Biochemist: The target is a nuclear transport factor 2 family protein from Aestuariivirga sp., possibly one domain of it.

Target sequence: MGLDPVALVVSYHKALNRYDAEEVKRFFAPDARYLSPGVNGAIAGRDAIIAAFSAYFAEHPDQHAVDESIVALNPCAARSVWRLAATSTSTGEAYERRGTETVTFDESGLIVSVVVEDQ

Starting 93-residue minibinder: METKEEIVKRLRKGDPEDFIEQQMVEIRKGNRVAVKIVKADPSLAGLYKRVIELIIFFKKHNDDMSFEEQINAVADIFVAHLEMKEAYEKAQQ

Structure prediction before any mutation:
Amino acid sequence: MGLDPVALVVSYHKALNRYDAEEVKRFFAPDARYLSPGVNGAIAGRDAIIAAFSAYFAEHPDQHAVDESIVALNPCAARSVWRLAATSTSTGEAYERRGTETVTFDESGLIVSVVVEDQ
Amino acid sequence: METKEEIVKRLRKGDPEDFIEQQMVEIRKGNRVAVKIVKADPSLAGLYKRVIELIIFFKKHNDDMSFEEQINAVADIFVAHLEMKEAYEKAQQ
């Protein structure tokens, strides 16, 4: 009766693509951390992570992200290879990004860590 | 200017399996134009807000929509893009 970390990441990414901040919030442990090279460190805590997502959604209302693959690293973690496209509302410029994301869960299935690396 | 009925008719010919990803490409193309329009003429901000509201609605609900519902939601977005372009062109006269 263990976790299915791949299925959990699929569900989490569907919530992100729907831009449903309340749904996304329910995936995170209160003290979760979000790490990306682009944020010069880590965002600490569920509320700060959701605030950052909300700001990102407002800037990129037409983003669409796709997981090219998701694999389990261990019973509590999975890694996605992803791509996305968006328009920046502030500049009108288009961009595409690709990279990896490693999501780690606690024993109850809540996200405790997200590590993003751009390629 | 293409009507909603004309847009729906051509979208219905598409492949349901690839529809969302294909239309998000077209939505983003229209949005790049819409952002440039509203920057050039801020009085059109209300029309831009409507475009964004329709896109957010589509993103939130598309995986619960039938193919016909998806077509109609995307057509509403494209009509809103066209209305911005028409309003902008009229203001240039």

Where is the site?

Structural biologist: Binder helices 2 and 3 cover target loops around Tyr19, Asp62 and Ser90, plus strands carrying His64, Arg83 and Thr87. All structures and outcomes here are computed predictions, plausible but unconfirmed by measurement.

Biochemist: Glu21Pro/Lys60Met: good idea or bad idea for binding?

Structural biologist: Bad idea; predicted binding drops. Proline loses Glu21's salt bridge to target Arg83 and packing against His64, and may distort helix 2. Met60 gains a backbone hydrogen bond to target Arg18, and binder Lys36 pairs with target Glu93, apparently without compensating. Neither mutation is isolated.

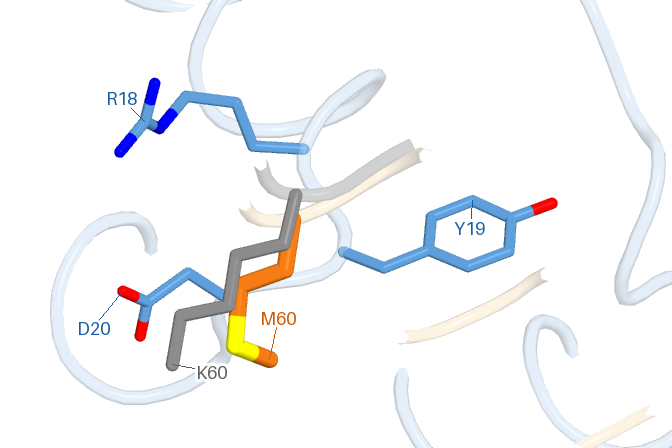
Lys60Met, with the old side chain gray, the new one orange, and target Arg18, Tyr19 and Asp20 blue. Only one of the repeated predictions is pictured each time, with dashes for its possible hydrogen bonds; the discussion ignores those that don't recur across predictions.

Biochemist: Can I order Ile55Tyr without worrying about losing binding?

Structural biologist: No, expected binding falls sharply. Ile55, on helix 3, rests against target Asp62, whereas the variant has no reliable placement. Perhaps the ring is too bulky.

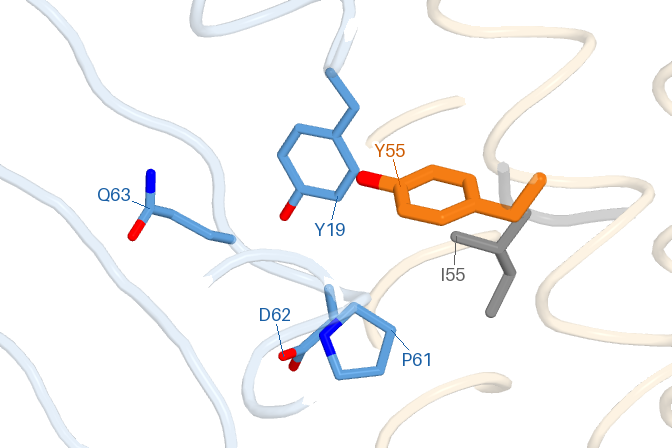
Ile55Tyr beside target Pro61, Asp62 and Gln63.

Biochemist: Is Arg28Ile a better binder than the incumbent?

Structural biologist: No, it's predicted to be poorer. Isoleucine keeps this helix 2 position against target Asp62, Ala85 and Ala86 and adds a backbone hydrogen bond to Thr87, so the contacts don't explain the loss.

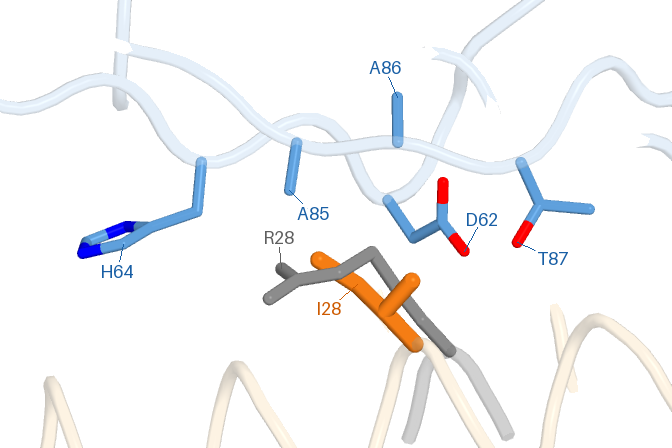
Arg28Ile beside target Asp62, Ala85, Ala86 and Thr87.

Biochemist: Lys59Leu/Lys60Arg: good idea or bad?

Structural biologist: Neither, really; modelled binding holds steady. On helix 3, Leu59 still touches target Tyr19 but loses lysine's hydrogen bonds to the Asn17 and Gln63 backbones. Arg60 bonds to target Tyr19's backbone, possibly compensating. The starting design stays.

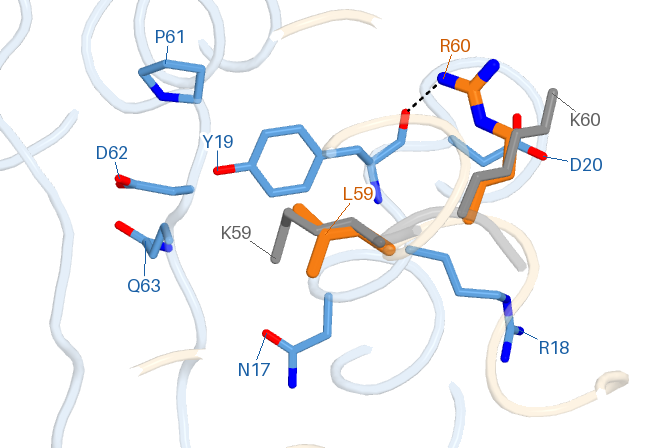
Lys59Leu/Lys60Arg beside target Asn17, Tyr19 and Gln63.

Biochemist: Can I safely order Ile20Leu/Glu21Lys?

Structural biologist: No, predicted binding drops. Leu20 sits more snugly against target His64, but Lys21 replaces the salt bridge to target Arg83 with probable repulsion. Binder Arg28 gains a hydrogen bond to target Asp62's backbone, while binder Ile55 loses touch with that residue. The mutations' effects can't be separated.

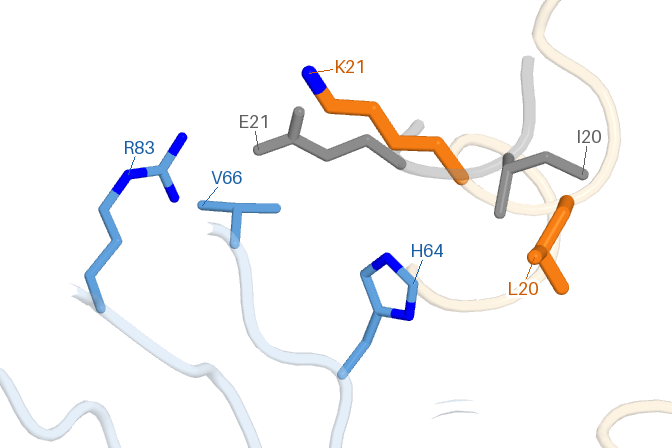
Ile20Leu/Glu21Lys beside target His64, Val66 and Arg83.

Biochemist: Does Arg28His beat the incumbent?

Structural biologist: No, it's predicted to be far poorer. Histidine hydrogen-bonds to target Asp62 and stays against Ala85 and Ala86, but binder Met24, Arg32 and Lys39 lose contacts with target Asp62, Thr87 and Ser90, respectively. Helix 2 may sit less well.

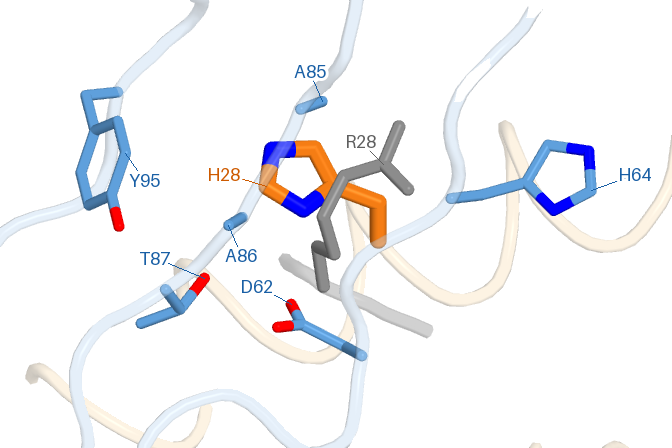
Arg28His beside target Asp62, Ala85 and Ala86.

Biochemist: Is Lys60Leu a good idea?

Structural biologist: A bad one; computed affinity falls. Lysine only grazes target Arg18 and Asp20, while leucine presses against Asp20. A nonpolar group may suit that charged patch poorly.

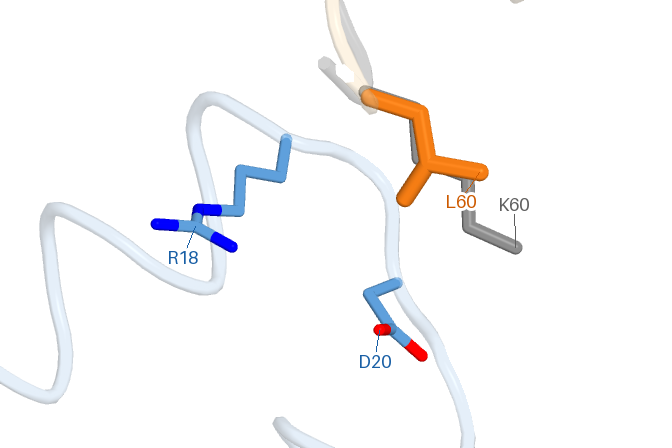
Lys60Leu beside target Arg18 and Asp20.

Biochemist: Can I order Met24Phe/Tyr48Leu without losing binding?

Structural biologist: Yes, binding is expected to improve, and this becomes the incumbent. Phe24, on helix 2, keeps methionine's contacts with target Asp62 and His64, perhaps fitting better as a rigid ring. On helix 3, Leu48 gives up tyrosine's glancing contact with target Thr89. Binder Asn31 also gains packing against target Thr87. Neither mutation can take sole credit.

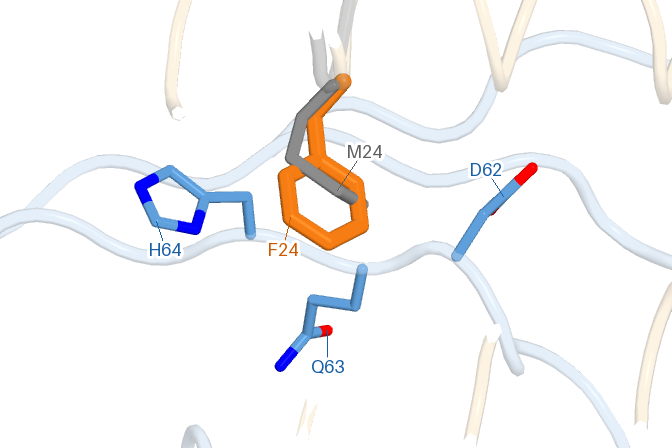
Met24Phe beside target Asp62, Gln63 and His64.

Biochemist: Is the Lys39His version the better binder?

Structural biologist: No, it's modelled as much poorer, with no dependable bound arrangement. Lys39, on helix 2, hydrogen-bonds to target Ser90's backbone and touches Thr91. Histidine may lack the reach.

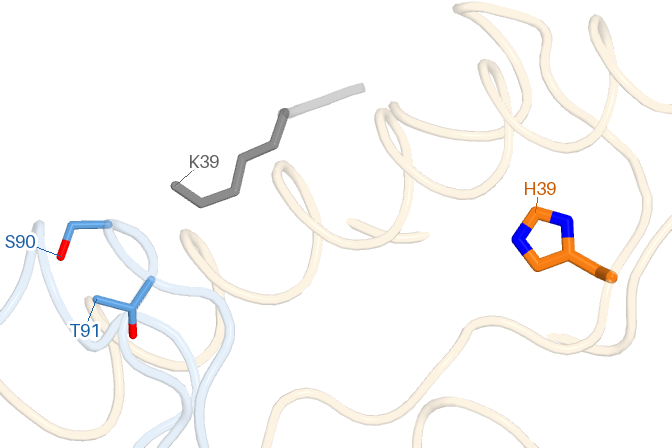
Lys39His, overlaid on the earlier design's pose, beside target Ser90 and Thr91.

Biochemist: Ile56Tyr: good idea or bad?

Structural biologist: Good idea; predicted affinity rises. On helix 3, tyrosine retains isoleucine's packing against target Tyr19 and Pro61 and adds a hydrogen bond to Phe57's backbone. A ring with a polar tip plausibly serves both purposes. Binder Asn31 also settles against target Asp62. Tyr56 joins Phe24 and Leu48 in the incumbent.

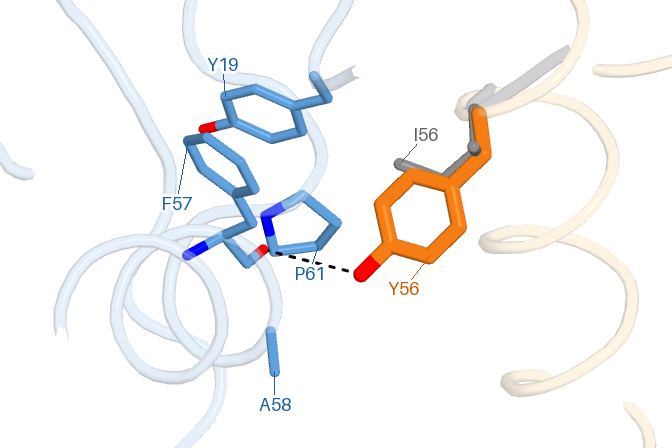
Ile56Tyr beside target Tyr19, Phe57 and Pro61.

Biochemist: Is Asn31Ser/Asp63Tyr safe to order?

Structural biologist: No, expected binding drops steeply, and the variant can't be placed with confidence. In the incumbent, helix 2's Asn31 hydrogen-bonds to target Asp62, and helix 3's Asp63 forms a salt bridge with target Arg18. Tyrosine lacks that charge, but this variant alone can't assign blame.

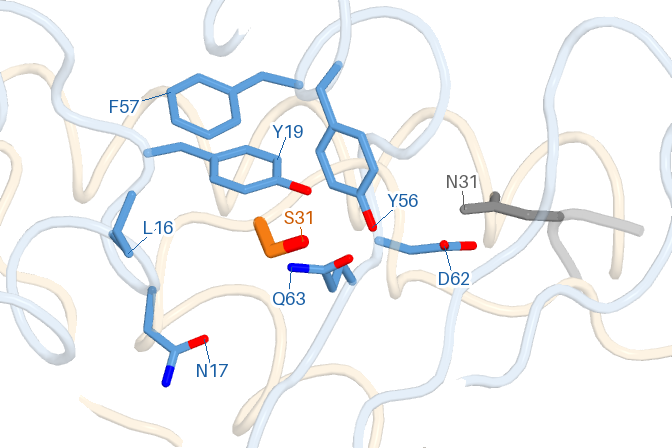
Asn31Ser, overlaid on the earlier design's pose, with target residues including Asp62 and Gln63.

Biochemist: Does Phe24Leu bind better than the incumbent?

Structural biologist: No, far worse in the prediction. Leucine touches target His64 but no longer Asp62, and binder Glu21 and Asn31 lose packing against those residues, respectively. The broad ring seems to support its neighbours too.

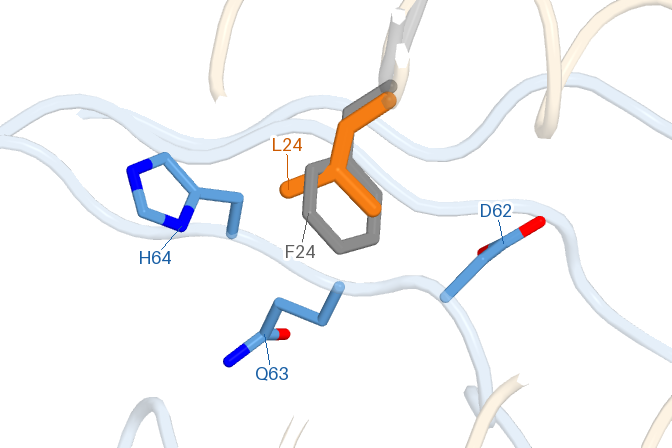
Phe24Leu beside target Asp62, Gln63 and His64.

Biochemist: Glu21Asp: good or bad for binding?

Structural biologist: Bad; modelled binding weakens. Aspartate swaps packing against target His64 for a hydrogen bond and loses the Arg83 salt bridge, probably because it is one carbon shorter. Binder Asn31 also loses packing against target Asp62.

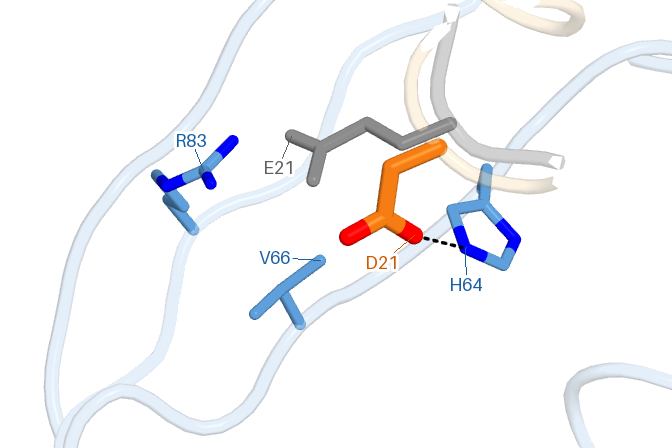
Glu21Asp beside target His64, Val66 and Arg83.

Biochemist: Can I order Lys39Ser without worry?

Structural biologist: No, predicted binding falls heavily, and no trustworthy complex emerges. Serine, like histidine, is probably too short to replace lysine's hydrogen bond to target Ser90's backbone.

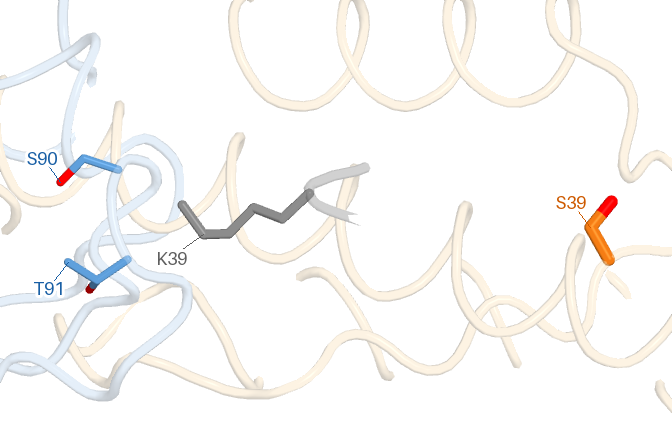
Lys39Ser, overlaid on the earlier design's pose, beside target Ser90 and Thr91.

Biochemist: Does Ile55Tyr improve on the current incumbent?

Structural biologist: No, it's again predicted to be far poorer, with its placement uncertain. The same result in both backgrounds suggests little spare room where Ile55 meets target Asp62.

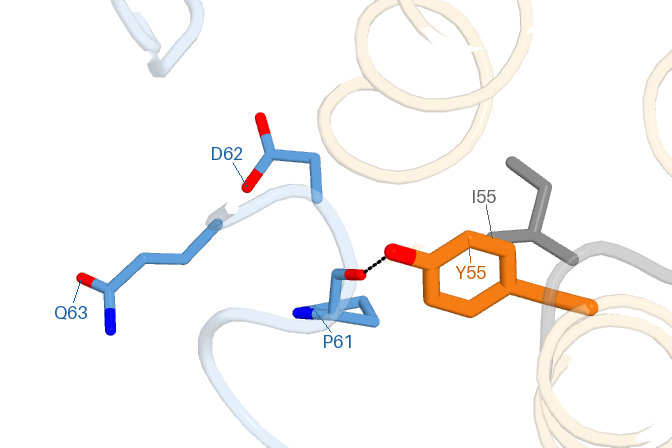
Ile55Tyr beside target Pro61, Asp62 and Gln63.

Biochemist: Lys59Arg: good idea or bad?

Structural biologist: Neither; computed binding is about level, so lysine stays. Arginine keeps lysine's contacts, adding a hydrogen bond to target Pro61's backbone and packing against Arg18, while binder Arg32 loses contact with target Ala94. Extra contacts need not bring a gain.

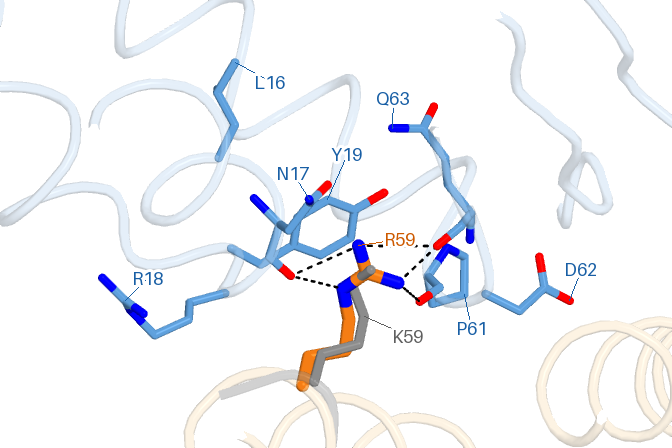
Lys59Arg beside target Asn17, Arg18, Tyr19, Pro61 and Gln63.

Biochemist: Can I order Asn31Ser alone without losing binding?

Structural biologist: Yes, binding is expected to hold steady, though the incumbent stays. Serine loses packing against target Asp62 but keeps the hydrogen bond to it and still touches Thr87. That implicates Asp63Tyr, alone or in combination, in the earlier pair's steep drop.

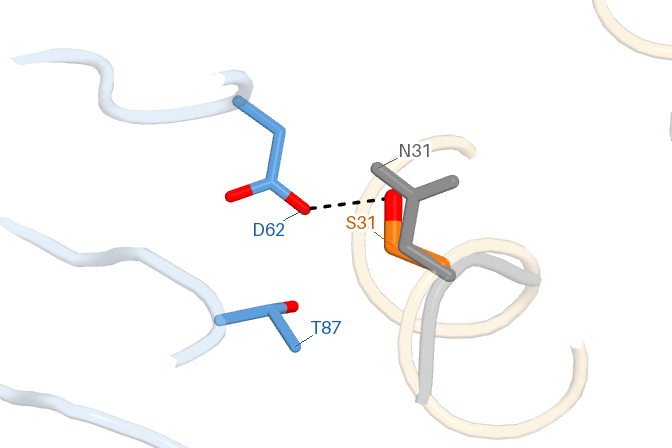
Asn31Ser beside target Asp62 and Thr87.

Biochemist: Which design is best overall?

Structural biologist: Met24Phe/Tyr48Leu/Ile56Tyr, predicted to bind far better than the start, with a confidently modelled interface.

Final sequence: METKEEIVKRLRKGDPEDFIEQQFVEIRKGNRVAVKIVKADPSLAGLLKRVIELIYFFKKHNDDMSFEEQINAVADIFVAHLEMKEAYEKAQQ

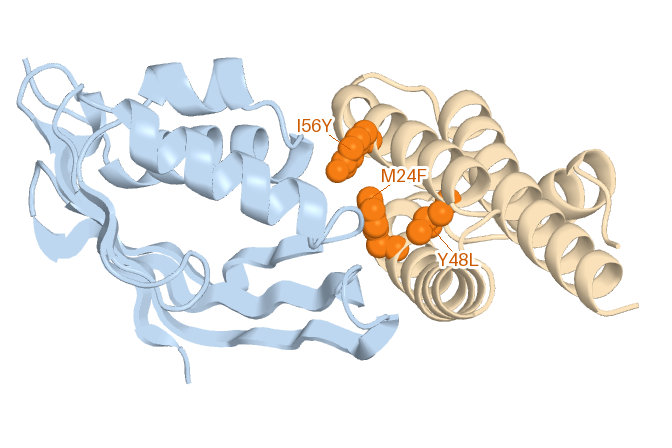
The final complex, target pale blue and binder pale orange, with side chains that differ from the start as orange spheres.

Biochemist: So what does this target want from a binder?

Structural biologist: On binder helix 2, the predictions favor long charged side chains: Glu21 for target Arg83, and Lys39 for target Ser90's backbone. Between them, they favor aromatic Phe24 across target Asp62 and His64, Arg28 against target Asp62, Ala85 and Ala86, and a small hydrogen-bonding residue, asparagine or serine, at 31. Binder Arg32, Val35 and Ile52 add packing, though no variant probes them.

On helix 3, they favor compact Ile55 against target Asp62, Tyr56 for both packing and hydrogen bonding, and probably acidic Asp63 opposite target Arg18. Binder position 59 is more tolerant, accepting arginine, or leucine alongside Arg60.

They disfavor shortening the binder's side chains at 21 or 39, leucine at 24 or 60, isoleucine or histidine at 28, and tyrosine at 55. Proline or lysine at 21 and tyrosine at 63 also look unfavorable, though each appears only alongside another mutation.